Designing a minibinder against a sulfur carrier protein

The site poses a problem of mixed chemistry: a binder has to cover exposed hydrophobic side chains while accommodating nearby positive charges and a glycine-rich tail that offers little but backbone. The target is the molybdopterin synthase sulfur carrier subunit from Tissierellia, and the binder is a helical protein of 78 residues.

Target sequence: MKVEVRYFATLRSKGIKKETIELPNEMQVSELLEKLNIKDEDVAILLVNGIITTSDTIIQDKDTISLFPPVGGG

Starting binder: QVKAMKKLFKLLIKTDDEEIFEAINEAIKNLKKPEKKAFIKFLKSVFKKYEDSDSKKAKAVKKWIKSLVKKLKKLLSQ

The two are predicted to dock like this:
């Protein structure tokens, strides 16, 4: 299955704004973040298909996942 | 949901990233009616903070707020 991951602000390491990722099966967003080497603490807001949700959401084929970092400085 | 929307808008202000504005435009369509009303109240309070400023940042923030409030009011009329 294929999903689109969109990175915002400080999550745009290496200048990548979005990418298509092929996955072998459905999984939780938390599992996808692990594969991308992204820590839970680095994602403050998660959207799946424009819907604010949590990392236990099951990703389905053709989903768009948007990742936003915390606003805070510190 | 409104708490997350507030965080998104604060991130938009900090980064000046138009793609975050587009993400907010998409997300407001999925808010429930009380959440839309609460987000309008938040946006108006931020507008007041920038109301007397003509800086480039303040102009951008006020423009984003005007656009979002207009869309939220249209969505609420449905």
């Amino acid at each position: 299955m294929k999903v689109e991951v969109r990175y915002f602000a400080t999550l745009r390491s290496k200048g990548i704004k979005k990418e298509t990722i092929e996955l072998p099966n459905e999984m939780q967003v938390s599992e996808l973040l692990e594969k991308l080497n992204i820590k839970d603490e680095d994602v403050a807001i998660l959207l799946v298909n424009g819907i604010i949700t949590t990392s236990d959401t099951i990703i389905q084929d053709k989903d768009t996942i948007s990742l936003f970092p915390p606003v805070g400085g510190g | 949901q409104v708490k997350a929307m507030k965080k998104l808008f604060k991130l938009l202000i900090k980064t000046d990233d138009e793609e975050i504005f587009e993400a907010i435009n998409e997300a407001i369509k999925n808010l429930k009616k009380p959440e839309k009303k609460a987000f309008i109240k938040f946006l108006k309070s931020v507008f007041k903070k920038y109301e007397d400023s003509d800086s480039k940042k303040a102009k951008a923030v006020k423009k984003w707020i005007k656009s979002l409030v207009k869309k939220l009011k249209k969505l609420l009329s449905q």

All structures and outcomes here are computed, with binding predicted from a model's assessment of the interface rather than measured. Each mutant is made from and compared with the current lead, initially the starting binder. Residues belong to the binder unless marked as the target's.

1. L8Y/K14M/A23W. L8 lies against target I45 and F68, A23 also meets target F68, and K14 hydrogen-bonds to the backbone of target V71. The mutant is predicted to bind far more weakly, and its placement is too uncertain to read contacts from. Two large aromatics converging on one phenylalanine may overcrowd the interface.

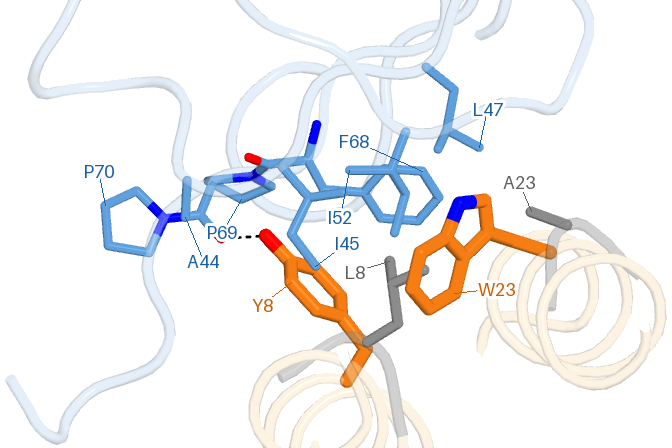
L8Y and A23W near target I45, L47 and F68, with old side chains gray, new ones orange and target residues blue. Only one of the repeated predictions is pictured each time, with dashes for its possible hydrogen bonds; the text counts only contacts that most of the models share.

2. L11M/E19V/N30I. L11 nestles among target F68, P69 and V71, while E19 forms salt bridges with target R12 and K17. N30 touches target I51 and hydrogen-bonds to the backbone of target G50. This mutant ranks far lower, with no reliable binding mode. Valine and isoleucine side chains cannot make those polar interactions, a plausible cost.

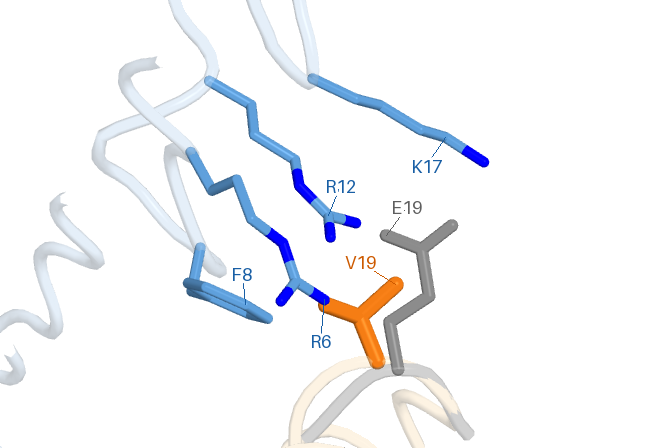
E19V laid onto the earlier design's pose, beside target F8, R12 and K17.

3. L11I/E26T/A27Y. Besides L11, this changes E26, which grazes target R6 and G50, and A27, which just reaches target L47 and G50. The combination is predicted to impair binding severely and leaves the docking uncertain. Beta-branched isoleucine and threonine may suit these helices poorly, and tyrosine may lack room.

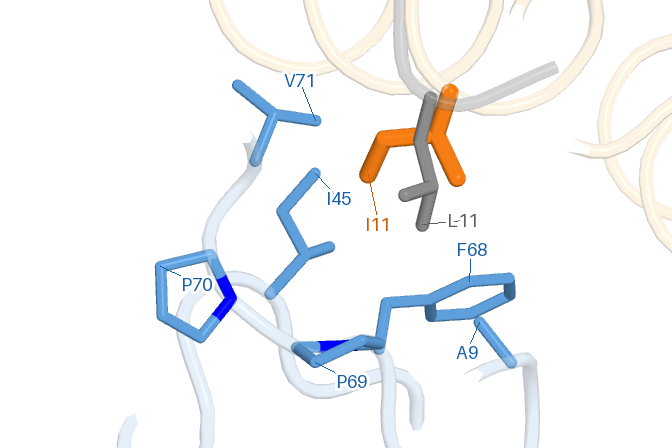
L11I among target F68, P69 and V71.

4. L8G/E26D/N30D. L8 covers target I45 and F68, while E26 and N30 sit by target G50. Predicted binding is much weaker, and no trustworthy complex emerges. Glycine removes a hydrophobic side chain and probably loosens helix 1, while aspartate lacks asparagine's hydrogen-bond donor.

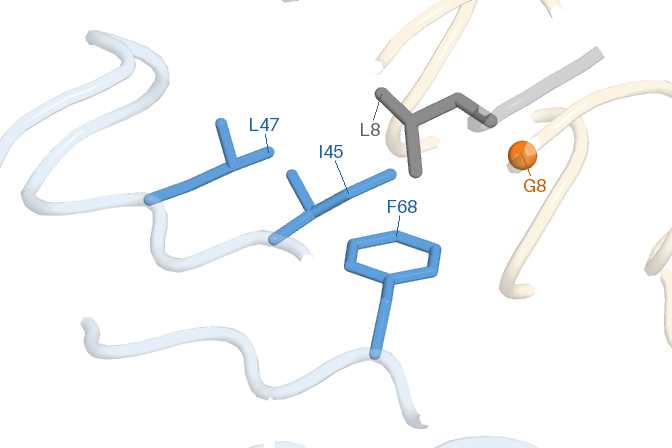
L8G beside target I45, L47 and F68.

5. L8E/L11F/E26R. Both leucines contact target F68, and E26 lies near target R6. The result ranks far lower and cannot be placed with confidence. Burying a carboxylate at position 8 is likely costly, and the new arginine could repel target R6.

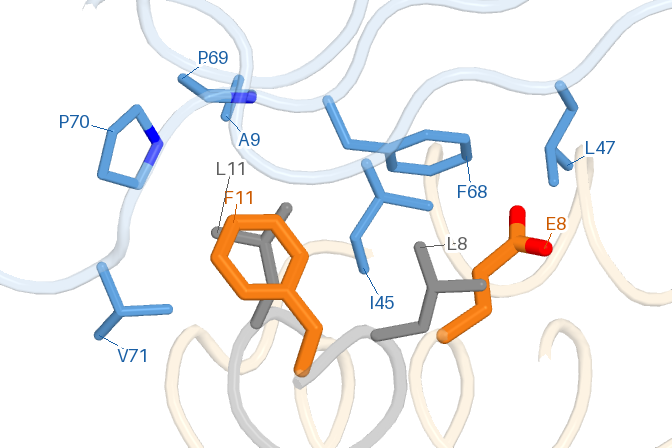
L11F and L8E near target I45, F68 and V71.

6. M5N/A23D/N30I. M5 rests on target I52, A23 on target F68, and N30 against target G50 and I51. These replacements are predicted to impair binding greatly, with no dependable geometry. I suspect mismatched polarity, since two hydrophobic contacts turn polar while a hydrogen-bonding side chain turns greasy.

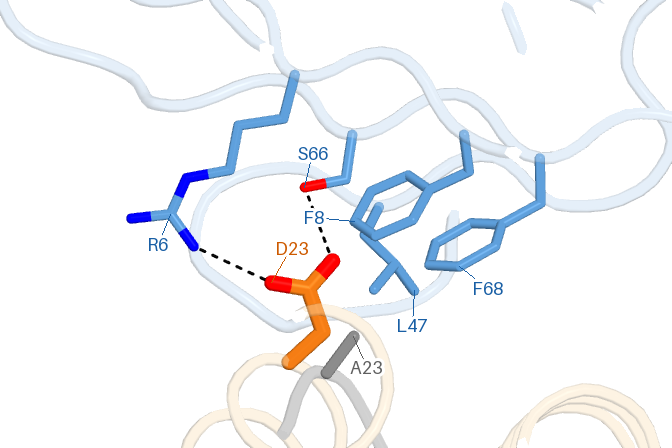
A23D near target F8, L47 and F68.

7. T15Y/D17K/E19F. T15 brushes target A9, D17 pairs with target R12, and E19 with target R12 and K17. The mutant ranks far below the current lead, and its orientation is unresolved. Removing both acids and adding lysine opposite a basic patch probably turns attraction into repulsion.

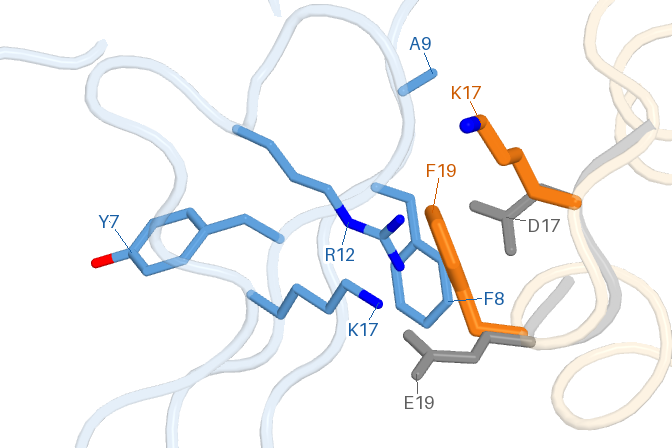
E19F and D17K laid onto the earlier design's pose, near target F8, R12 and K17.

8. Q1Y/K7V/K10Y. Q1, K7 and K10 touch target I52, I45 and V71, respectively. This mutant is predicted to bind more weakly. All three positions keep their partners, while Y1 adds a hydrogen bond to the backbone of target I52 and V7 reaches target V71. The contacts do not explain the decline.

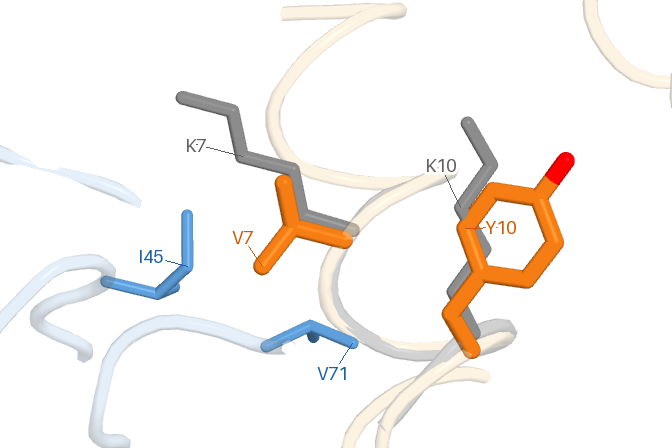
K7V and K10Y beside target I45 and V71.

9. L11W/E26L/N30A. L11 sits against target F68, P69 and V71, with E26 and N30 over by target G50. The ranking falls sharply, and no convincing arrangement is found. Tryptophan may fit the leucine's niche badly, and alanine gives up the side-chain hydrogen bond at position 30.

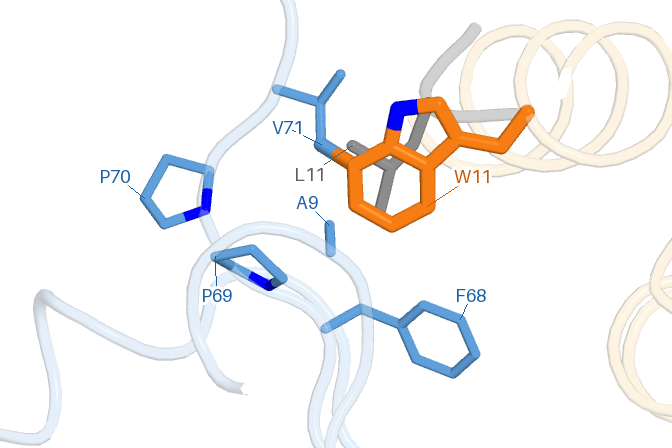
L11W among target A9, F68, P69 and V71.

10. K14N/E19D/A27N. K14 bonds to the backbone of target V71, E19 pairs with target R12 and K17, and A27 skims target L47 and G50. The mutant ranks lower. D19 keeps both salt bridges, but N14 touches target V71 without the hydrogen bond, and N27 only grazes target G50. N30 loses target G50 and I51, and I20 loses target F8, suggesting that helix 2 shifts, perhaps to accommodate N27.

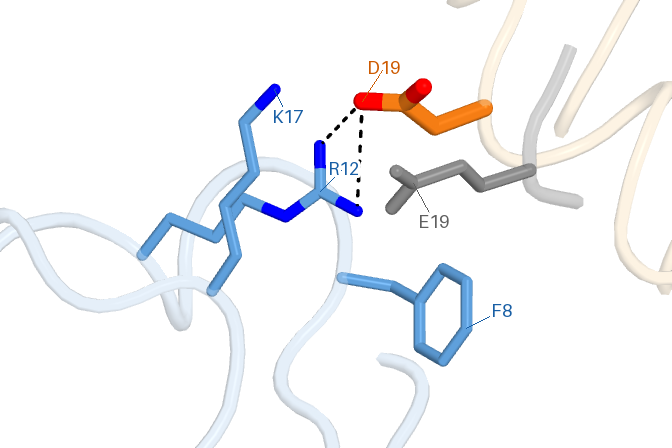
E19D beside target F8, R12 and K17.

11. K7Q/E19D/K36I. K7 leans on target I45, E19 pairs with target R12 and K17, and K36 in helix 3 has no persistent target contact. The set is predicted to improve binding and becomes the current lead. Q7 stays on target I45, while D19 keeps both salt bridges and settles against target F8 and R12. The shorter acid may fit more snugly, but E19D also appears in the lower-ranked mutant 10, so the accompanying replacements evidently matter.

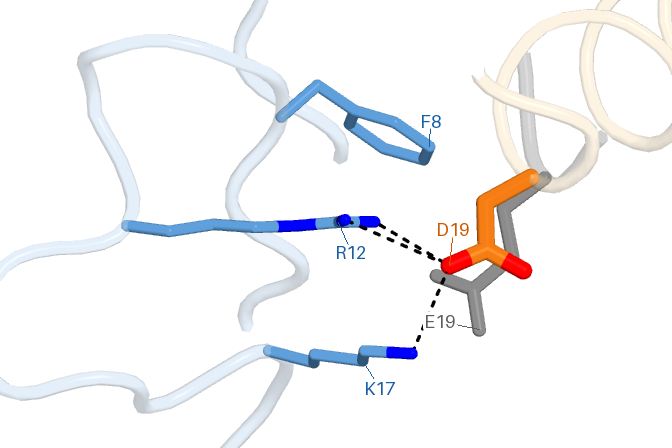
E19D with target F8, R12 and K17.

12. K14A/A23L/N30F. In the current lead, K14 touches and hydrogen-bonds to target V71, A23 meets target F8 and F68, and N30 holds target G50 and I51. The mutant is predicted to bind much more weakly and has no well-defined placement. Both hydrogen-bonding side chains are gone, and position 23 may have little space beyond a methyl group, consistent with the tryptophan and aspartate mutants.

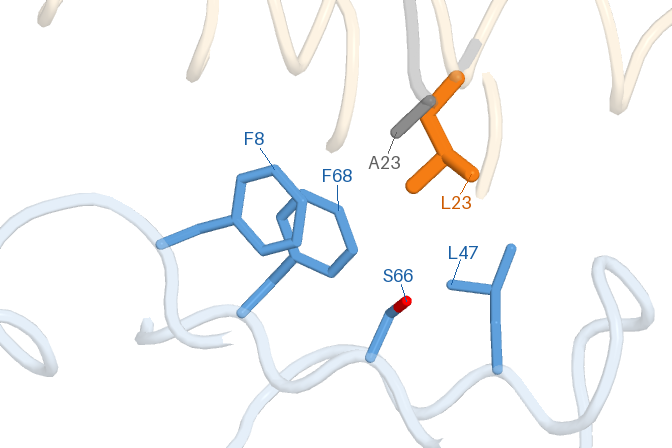
A23L near target F8, L47 and F68.

13. Q1S/L8M/L11F. Q1 touches target I52, and the two leucines share target F68. This mutant ranks far lower. S1 scarcely reaches target I52, although M8 adds target L47, F11 adds target A9 and A4 gains target I45. Meanwhile K10 and K14 both lose target V71, hydrogen bond included. The new hydrophobic residues may win local contacts at the expense of holding the target's tail.

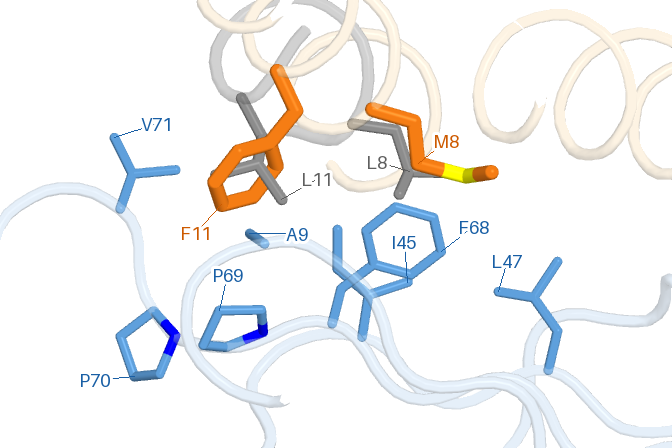
L11F and L8M among target A9, I45, L47, F68 and V71.

14. I20T/I28A/I65A. I20 contacts target F8, whereas I28 in helix 2 and I65 in helix 4 have no lasting target partner. Predicted to bind more tightly, this mutant takes over as the current lead. T20 only brushes target F8, D19 loses that ring, and K14 no longer lies snugly against target V71. However, L11 and T15 gain target A9, and A27 closes onto target L47. Trimming three isoleucines may let the helices reseat, though no single replacement can be credited.

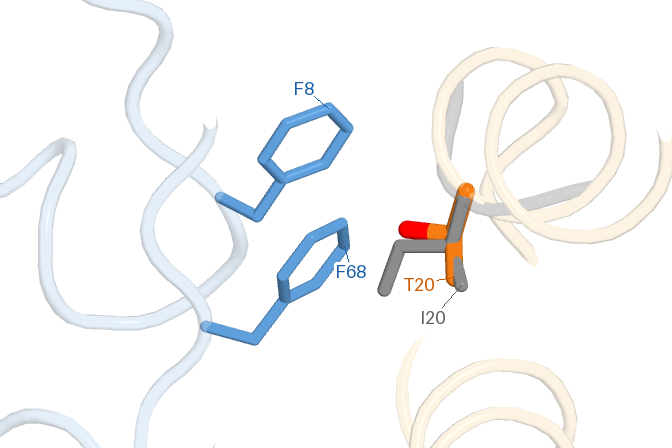
I20T beside target F8 and F68.

15. M5L/L11H/D17N. M5 covers target I52, L11 now contacts target A9, F68, P69 and V71, and D17 pairs with target R12. The replacements are predicted to impair binding greatly. H11 hydrogen-bonds to the backbone of target P69 but loses target A9, as does T15, and L5 and N17 hardly reach their partners. Salt bridges from D19 to target K17 and from E26 to target R6 also disappear. The new hydrogen bond probably cannot repay the lost packing and charge pairing.

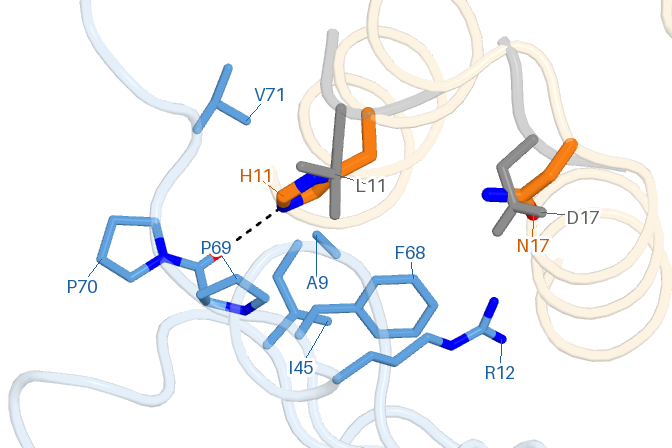
L11H and D17N near target A9, R12, F68 and P69.

16. Q1P/K66R/S77A. Q1 lies against target I52, while K66 and S77 in helix 4 make no sustained target contact. The mutant ranks higher and is kept. P1 makes only glancing contact with target I52, and R66 and A77 remain off the interface. Contacts do not account for the gain, though arginine and alanine may favor the helix.

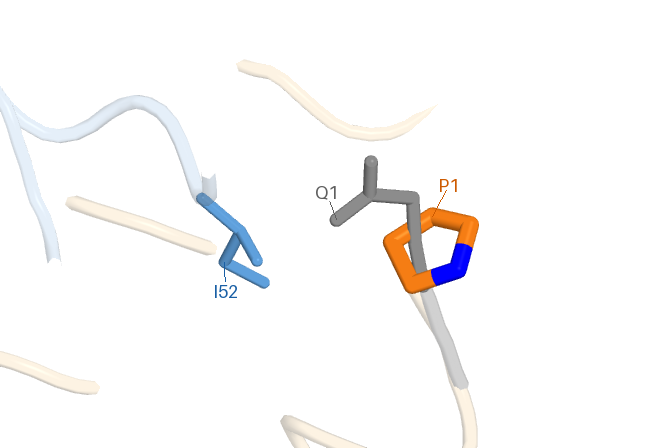
Q1P beside target I52.

The best design overall is mutant 16, which carries Q1P/K7Q/E19D/I20T/I28A/K36I/I65A/K66R/S77A. It ranks far above the starting binder and has a confidently predicted interface.

Final binder: PVKAMKQLFKLLIKTDDEDTFEAINEAAKNLKKPEIKAFIKFLKSVFKKYEDSDSKKAKAVKKWARSLVKKLKKLLAQ

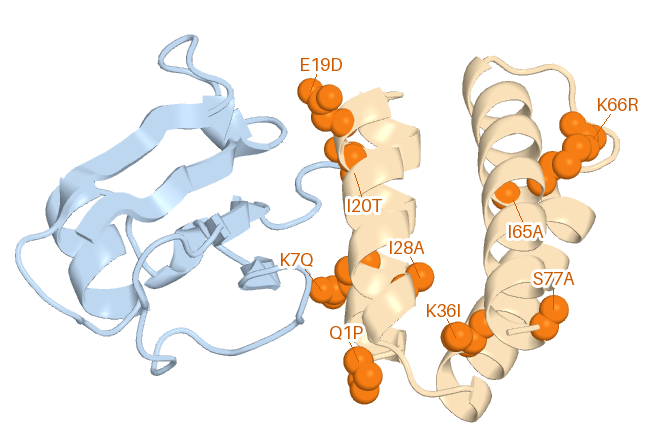
The whole final complex, with the target pale blue, the binder pale orange and side chains that differ from the start as orange spheres.

Because every mutant combines replacements, preferences at single positions are inferences. The predictions favor a hydrophobic center on helix 1, with leucine at 8 against target I45 and F68, and leucine at 11 among target A9, F68, P69 and V71. Every mutant that alters either ranks far lower. Alongside them, A4, M5 and Q7 cover target I45 and I52, while helix 2 presents small alanines, at 23 to target F8 and F68 and at 27 to target L47.

Around that center, the predictions favor acids at 17, 19 and 26 facing target R12, K17 and R6. They also favor hydrogen-bond donors for exposed backbone: asparagine at 30 for target G50, and lysine at 14 for the tail, where it reaches target G72 in the final model. They disfavor aromatic bulk or polarity at 8 and 11, larger residues at 23 and 27, and loss of the flanking acids or donors. The predicted gains come with this center intact, from modest changes at its edge combined with replacements away from the interface.